# Mutating a minibinder against a BolA family regulator

The target is a BolA family transcriptional regulator from Rhodobacterales.

Target sequence: MQVRLIIQNKLEKVFKPHTLNVIDESYKHVGHIGYRPEGETHFRVEMKSTAFKGLNRLEMQRQVFKVLKNEMNNQIHALSLHLSE

Starting binder sequence: MEIVSFEEFEELLEKYGLINASDWNQVYSKIEDGKRQTVELFIRAEDGDSYIKAKYDINKDEYIIIEIKQ

A model of the two together, with the target as the first chain:
Amino acid sequence: MQVRLIIQNKLEKVFKPHTLNVIDESYKHVGHIGYRPEGETHFRVEMKSTAFKGLNRLEMQRQVFKVLKNEMNNQIHALSLHLSE
Amino acid sequence: MEIVSFEEFEELLEKYGLINASDWNQVYSKIEDGKRQTVELFIRAEDGDSYIKAKYDINKDEYIIIEIKQ
């Protein structure tokens, strides 16, 4: 299963977001010595969820990292988070 | 190098007026030496030079303070 879909499914299950976009941004590193054409190492997450109500940015990020712990330890090289309620 | 809990790190951010800083949406995952998985945090005040550099240890749920500048 694609890493992007794994991320999307986990976030949907836990946060039940109103808006969720999981974007593979690996293509932005084309031309770098470390470029990998298979992608799936750099992700941007845009998510709006009432699960974040009353939380500051640190709390929101921490919850996301907890949910994606396995992927952060293995497949994800970089993750950009844009989280709100 | 100081290691603090989530609650202690939150208190540091509040102390330095960084809890609502706008310049920290760039969070990256990084594998260091293969033994520890940390996320680099650079949290900077919009109107000043105050910042905190830290690493979040995803597995231990701990924050490693690298640098604080007021």

All structures and binding outcomes here are a model's predictions, not laboratory measurements.

## I19V/Y28Q

Q: What do I19V, in a binder loop, and Y28Q, in strand 2, achieve?

A: The mutant ranks about level with the starting design, which remains the running best. The shorter V19 loosens a contact with target N56. Y28 only grazes target L79, and Q28 only grazes target A78, so there is probably little to lose there.

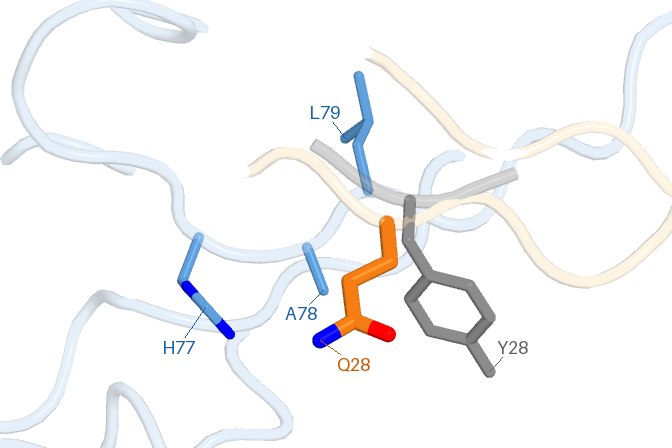
Y28Q near target H77, A78 and L79, with the old side chain gray, the new one orange and target residues blue. Throughout, dashed lines are the polar contacts of just the one model drawn; the discussion ignores those that don't recur across predictions.

## F9Q/Y63W

Q: How does the binder take F9Q in helix 1 with Y63W in strand 5?

A: It is far less likely to bind, by the model. Both original rings rest on target L58, and the mutant cannot be placed reliably. Polar glutamine or bulky tryptophan may spoil this hydrophobic cluster.

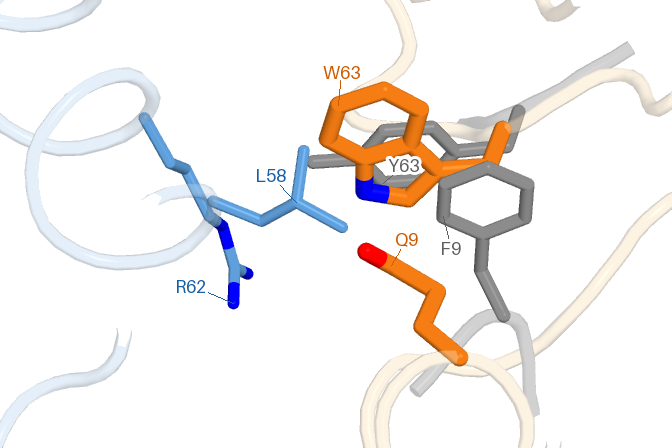
F9Q and Y63W near target L58 and R62.

## N59T/D61T

Q: What if threonine replaces both loop residue N59 and strand 5 residue D61?

A: The mutant ranks far worse. N59 normally lies against target K69 and hydrogen-bonds to target N73, while D61 forms a salt bridge with target R62. Neutral threonine cannot supply that charge, though without a reliable binding mode neither mutation can be singled out.

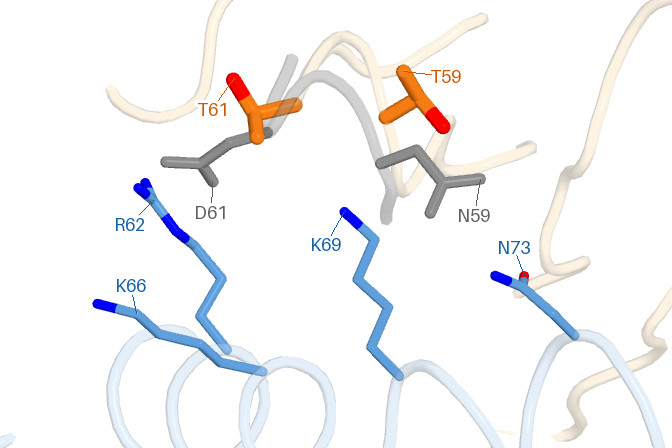
N59T and D61T near target R62, K66, K69 and N73.

## F6H/Y28F

Q: What follows from F6H in helix 1 together with Y28F?

A: The pair is predicted to stabilize the complex and becomes the running best. H6 keeps the old ring's contacts with target L58 and R62 and adds a hydrogen bond to target E59. F28, lacking tyrosine's hydroxyl, settles against target Q61, F65 and L81, and its backbone pairs with target L79.

Nearby, binder Q26 gains hydrogen bonds to target H82 and the L81 backbone, and binder K30 to the target M72 backbone. This strand pairing plausibly outweighs contacts lost at binder I19, A21 and V27, but the mutations' shares cannot be separated.

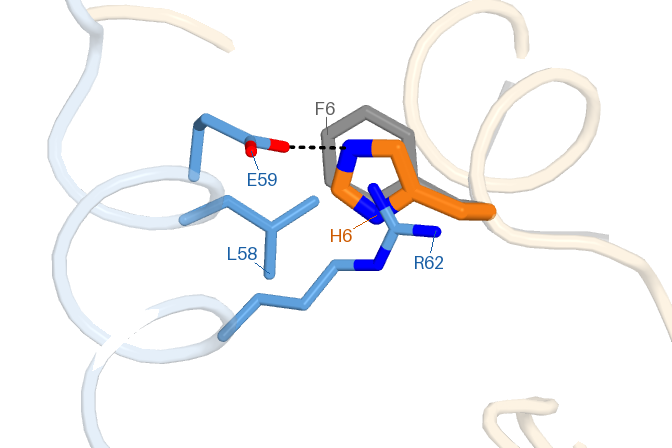
F6H beside target L58, E59 and R62.

## Q26F/Y56L

Q: How does the new running best respond to Q26F in a loop and Y56L in strand 4?

A: Binding becomes far less likely, by the model. L56 still meets target F65, as tyrosine does. However, F26 takes over F28's place against target Q61, F65 and L81, and F28 moves toward target M72 and I76. The added ring appears to pull the strand out of register.

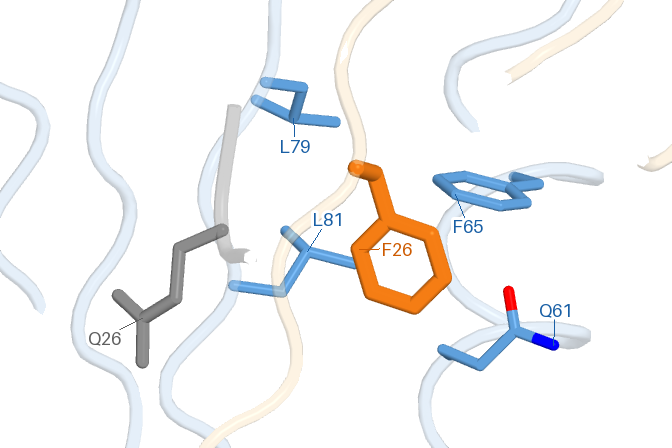
Q26F near target Q61, F65, L79 and L81, with the old binder laid onto the new pose.

## F28W/V39T

Q: What happens with F28W plus V39T in strand 3?

A: The mutations are predicted to destabilize the complex greatly. The binder shifts, and W28 merely brushes target H77 and A78, perhaps being too large for phenylalanine's site. Position 39 trades a hydrophobic contact with target F65 for a hydrogen bond to the target M72 backbone, and binder Q26 loses its hydrogen bonds.

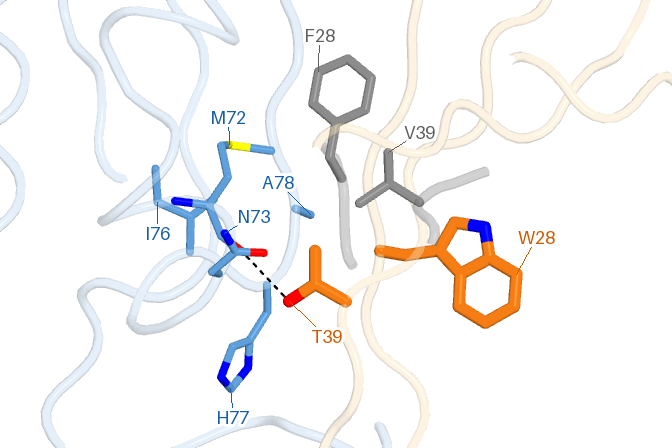
F28W and V39T near target M72, N73, I76, H77 and A78, with the old binder laid onto the new pose.

## F9L/Q26Y

Q: Where does F9L/Q26Y rank?

A: It ranks far worse than the running best. L9 maintains contact with target L58, whereas Y26 gives up glutamine's bonds to target L81 and H82 and finds no lasting partner. That makes position 26 the likelier cause.

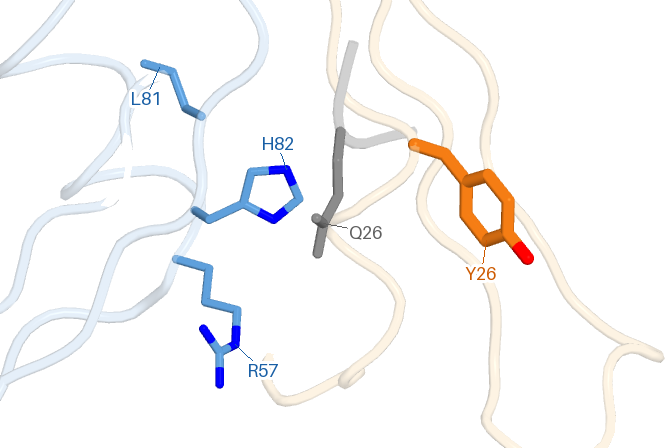
Q26Y near target R57, L81 and H82.

## Q26V/K30R

Q: What comes of Q26V and K30R, in the loops flanking strand 2?

A: The mutant is less likely to bind, by the model. R30 preserves lysine's hydrogen bonds to the backbone of target M72, I76 and H77, and also reaches target N73. V26 retains backbone pairing with target L81 but loses target H82, which may explain the decline.

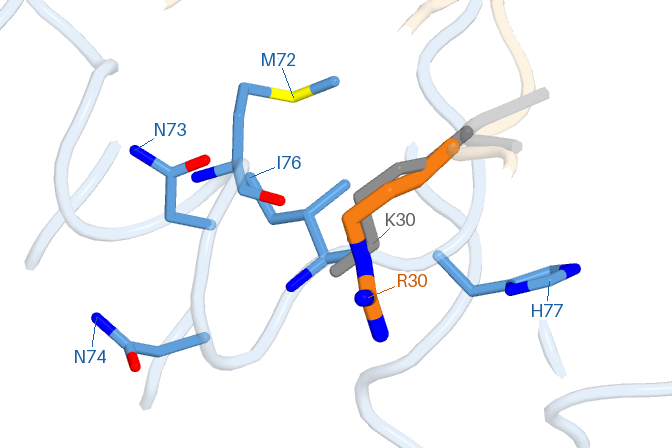
K30R beside target M72, N73, N74, I76 and H77.

## E10L/L13M

Q: How does helix 1 fare with E10L and L13M?

A: This mutant ranks worse. L10 touches target L58 and removes a negative charge close to target E59, but sacrifices glutamate's hydrogen bond to target N56, which may matter more. Position 13 only skims target L58 either way.

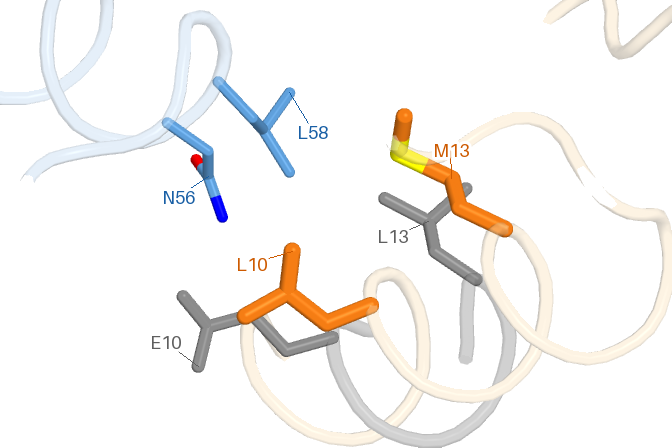
E10L and L13M near target N56 and L58.

## N25S/D61A

Q: What is the effect of the loop mutation N25S with D61A?

A: The model predicts a greatly destabilized complex. N25 has only a faint contact with target Q61 to lose, but A61 abolishes the salt bridge to target R62, the more obvious suspect. Binder S22 and Q26 also lose hydrogen bonds.

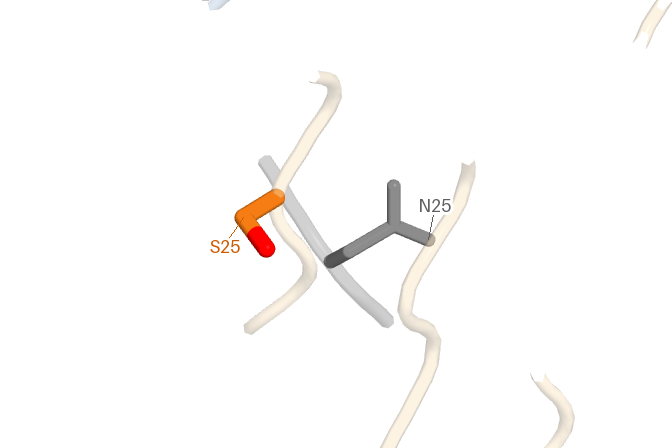
N25S, with no target residue close enough to be drawn.

## F9D/D61A

Q: And when D61A is paired with F9D?

A: The ranking is far worse, and no dependable binding mode emerges. Aspartate puts a charge where F9 covers hydrophobic target L58, while alanine cannot pair with target R62. Either could be costly.

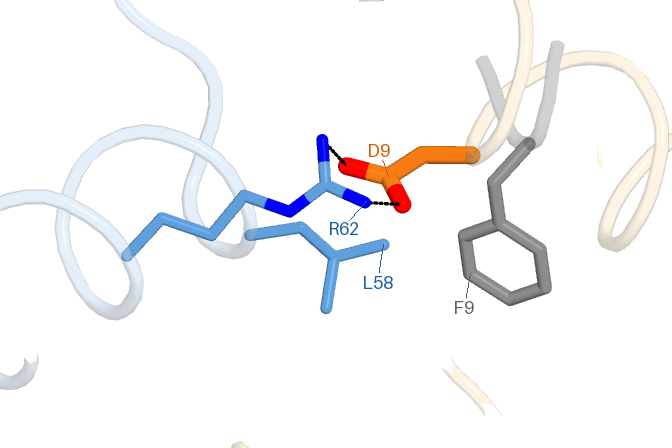
F9D near target L58 and R62.

## H6F/Q26I

Q: What if H6F restores the original ring alongside Q26I?

A: The design is far less likely to bind, by the model. F6 touches target L58, E59 and R62 but cannot make histidine's hydrogen bond. I26 disengages, and binder F28 loses target Q61, F65 and L79, so the damage extends along the strand.

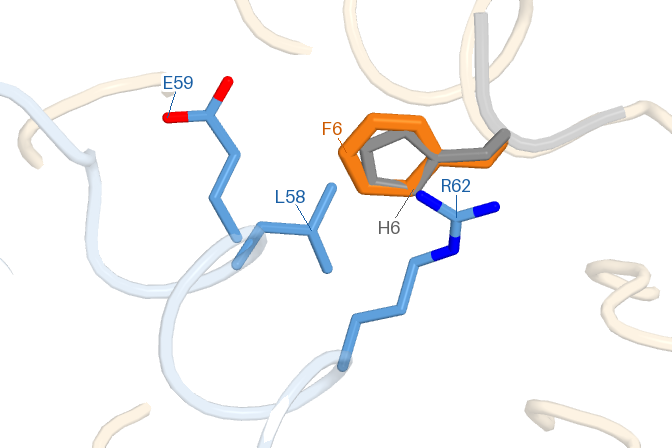
H6F beside target L58, E59 and R62.

## Q26F/Y63V

Q: How does Q26F do in combination with Y63V?

A: It ranks far worse, and the model cannot settle on a placement. Beyond replacing the glutamine that meets target L81 and H82, the mutant may leave target L58 poorly covered by the small valine.

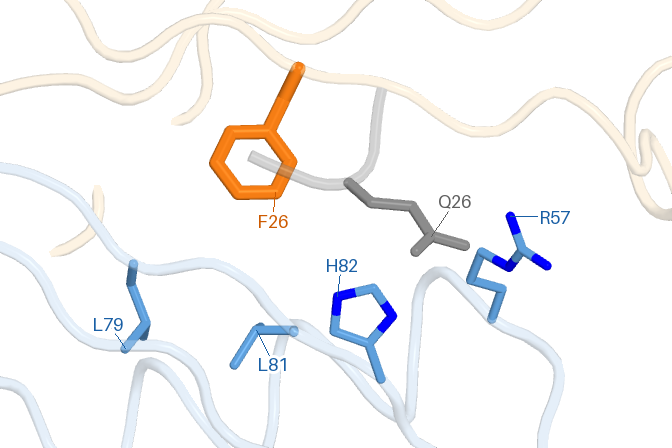
Q26F near target R57, L79, L81 and H82, with the mutant laid onto the earlier design's pose.

## H6W/N59S

Q: What results from H6W with N59S?

A: A large destabilization of the complex is predicted. W6 keeps target R62 but loses target L58 and the hydrogen bond to target E59. The shorter S59 hardly reaches target K69 and N73. Both polar anchors are therefore lost together.

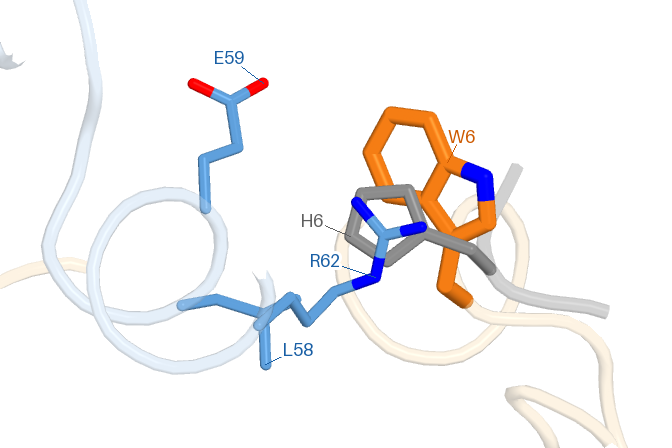
H6W near target L58, E59 and R62.

## E10P/F28I

Q: How does the model judge E10P/F28I?

A: The mutant ranks far worse. Proline forfeits the hydrogen bond to target N56 and may distort helix 1, where H6 loses target L58 and E59. Branched I28 only skirts target H77, A78 and L79, apparently unable to replace the flat ring.

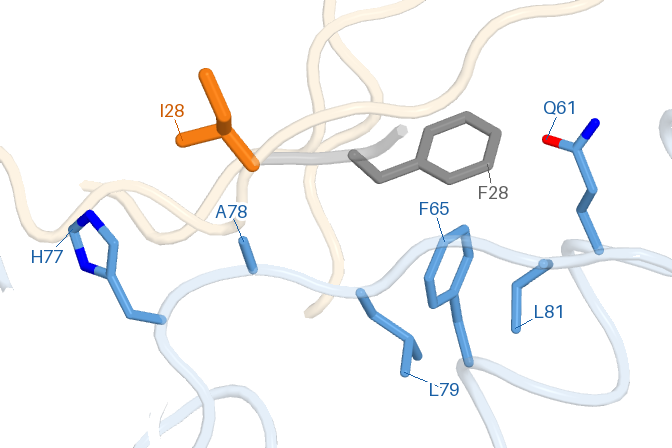
F28I near target Q61, F65, H77, A78, L79 and L81.

## S29M/D61F

Q: What do S29M in strand 2 and D61F do together?

A: They make binding far less likely, by the model. M29 leans on target A78, which serine just brushes, and F61 meets target K66. These new contacts seem a poor exchange for the salt bridge to target R62.

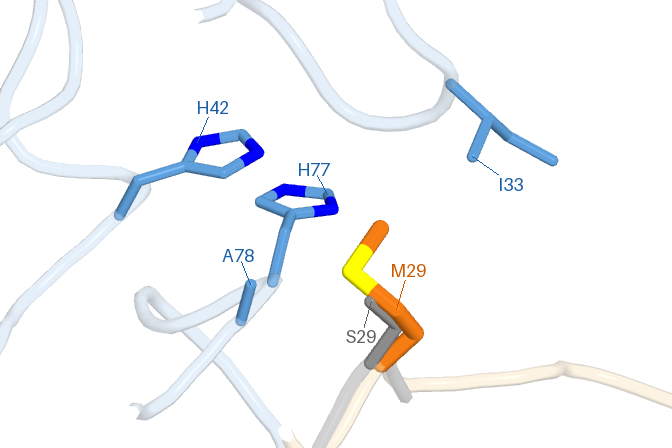
S29M near target I33, H42, H77 and A78.

## V39F/D61K

Q: What is the outcome of V39F/D61K?

A: The pair is predicted to destabilize the complex severely. F39 spans target F65 and M72, but K61 finds no stable partner and may be repelled by target R62. The binder moves, losing hydrogen bonds from its H6, E10 and Q26.

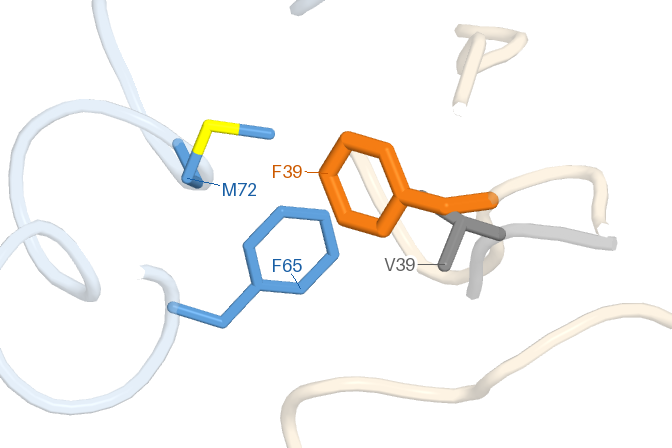
V39F beside target F65 and M72.

## S29E/I58T

Q: What happens with S29E and the loop mutation I58T?

A: The mutant is more likely to bind, by the model, and becomes the running best. The longer E29 lies against target H77 and hydrogen-bonds to it. T58 exchanges isoleucine's contacts with target K69 and M72 for one with target F65. Binder Q37 gains a hydrogen bond to the target M72 backbone, while Q26 loses its bond to target H82. Neither mutation is tested alone.

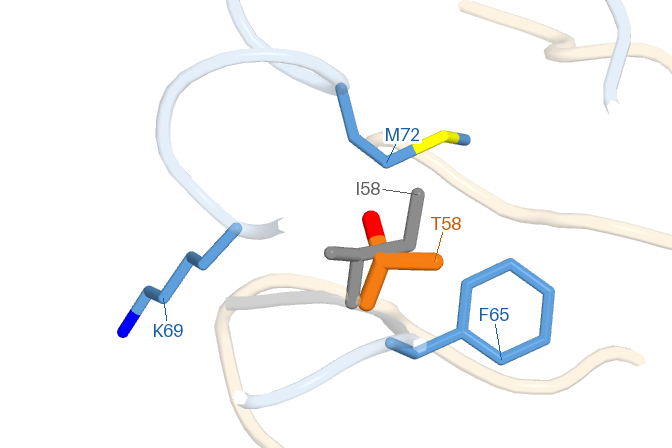
I58T near target F65, K69 and M72.

## F6H/Y28F/S29E/I58T

The best design overall carries these four mutations. It ranks far better than the start, and its interface is predicted with confidence.

Final binder sequence: MEIVSHEEFEELLEKYGLINASDWNQVFEKIEDGKRQTVELFIRAEDGDSYIKAKYDTNKDEYIIIEIKQ

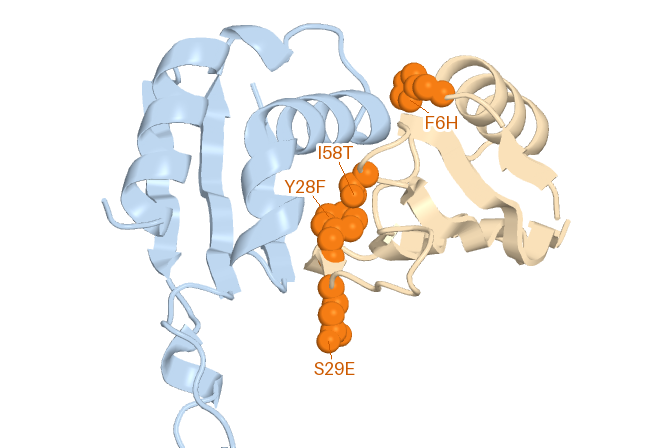
The final complex, with the target pale blue, the binder pale orange and side chains that differ from the start as orange spheres.

## What this target wants from a binder

The predictions favor a binder segment from Q26 to K30 that pairs with the backbone of target H77, L79 and L81. Phenylalanine suits position 28, against target Q61, F65 and L81, and glutamate suits position 29, beside target H77. Glutamine is preferred at 26, although its hydrogen bond to target H82 appears dispensable.

They also favor hydrophobic cover for target L58 from binder F9, W24 and Y63, and for target F65 from binder V39 and Y56, joined by T58. Polar partners surround these patches: binder H6 for target E59, E10 for N56, N59 for N73, and the acidic D61 for R62.

Avoid removing the charge at binder position 61, placing hydrophobic or aromatic residues at 26, putting tryptophan or isoleucine at 28, or making position 9 polar. Every mutant has two mutations, so these preferences for individual positions remain inferences.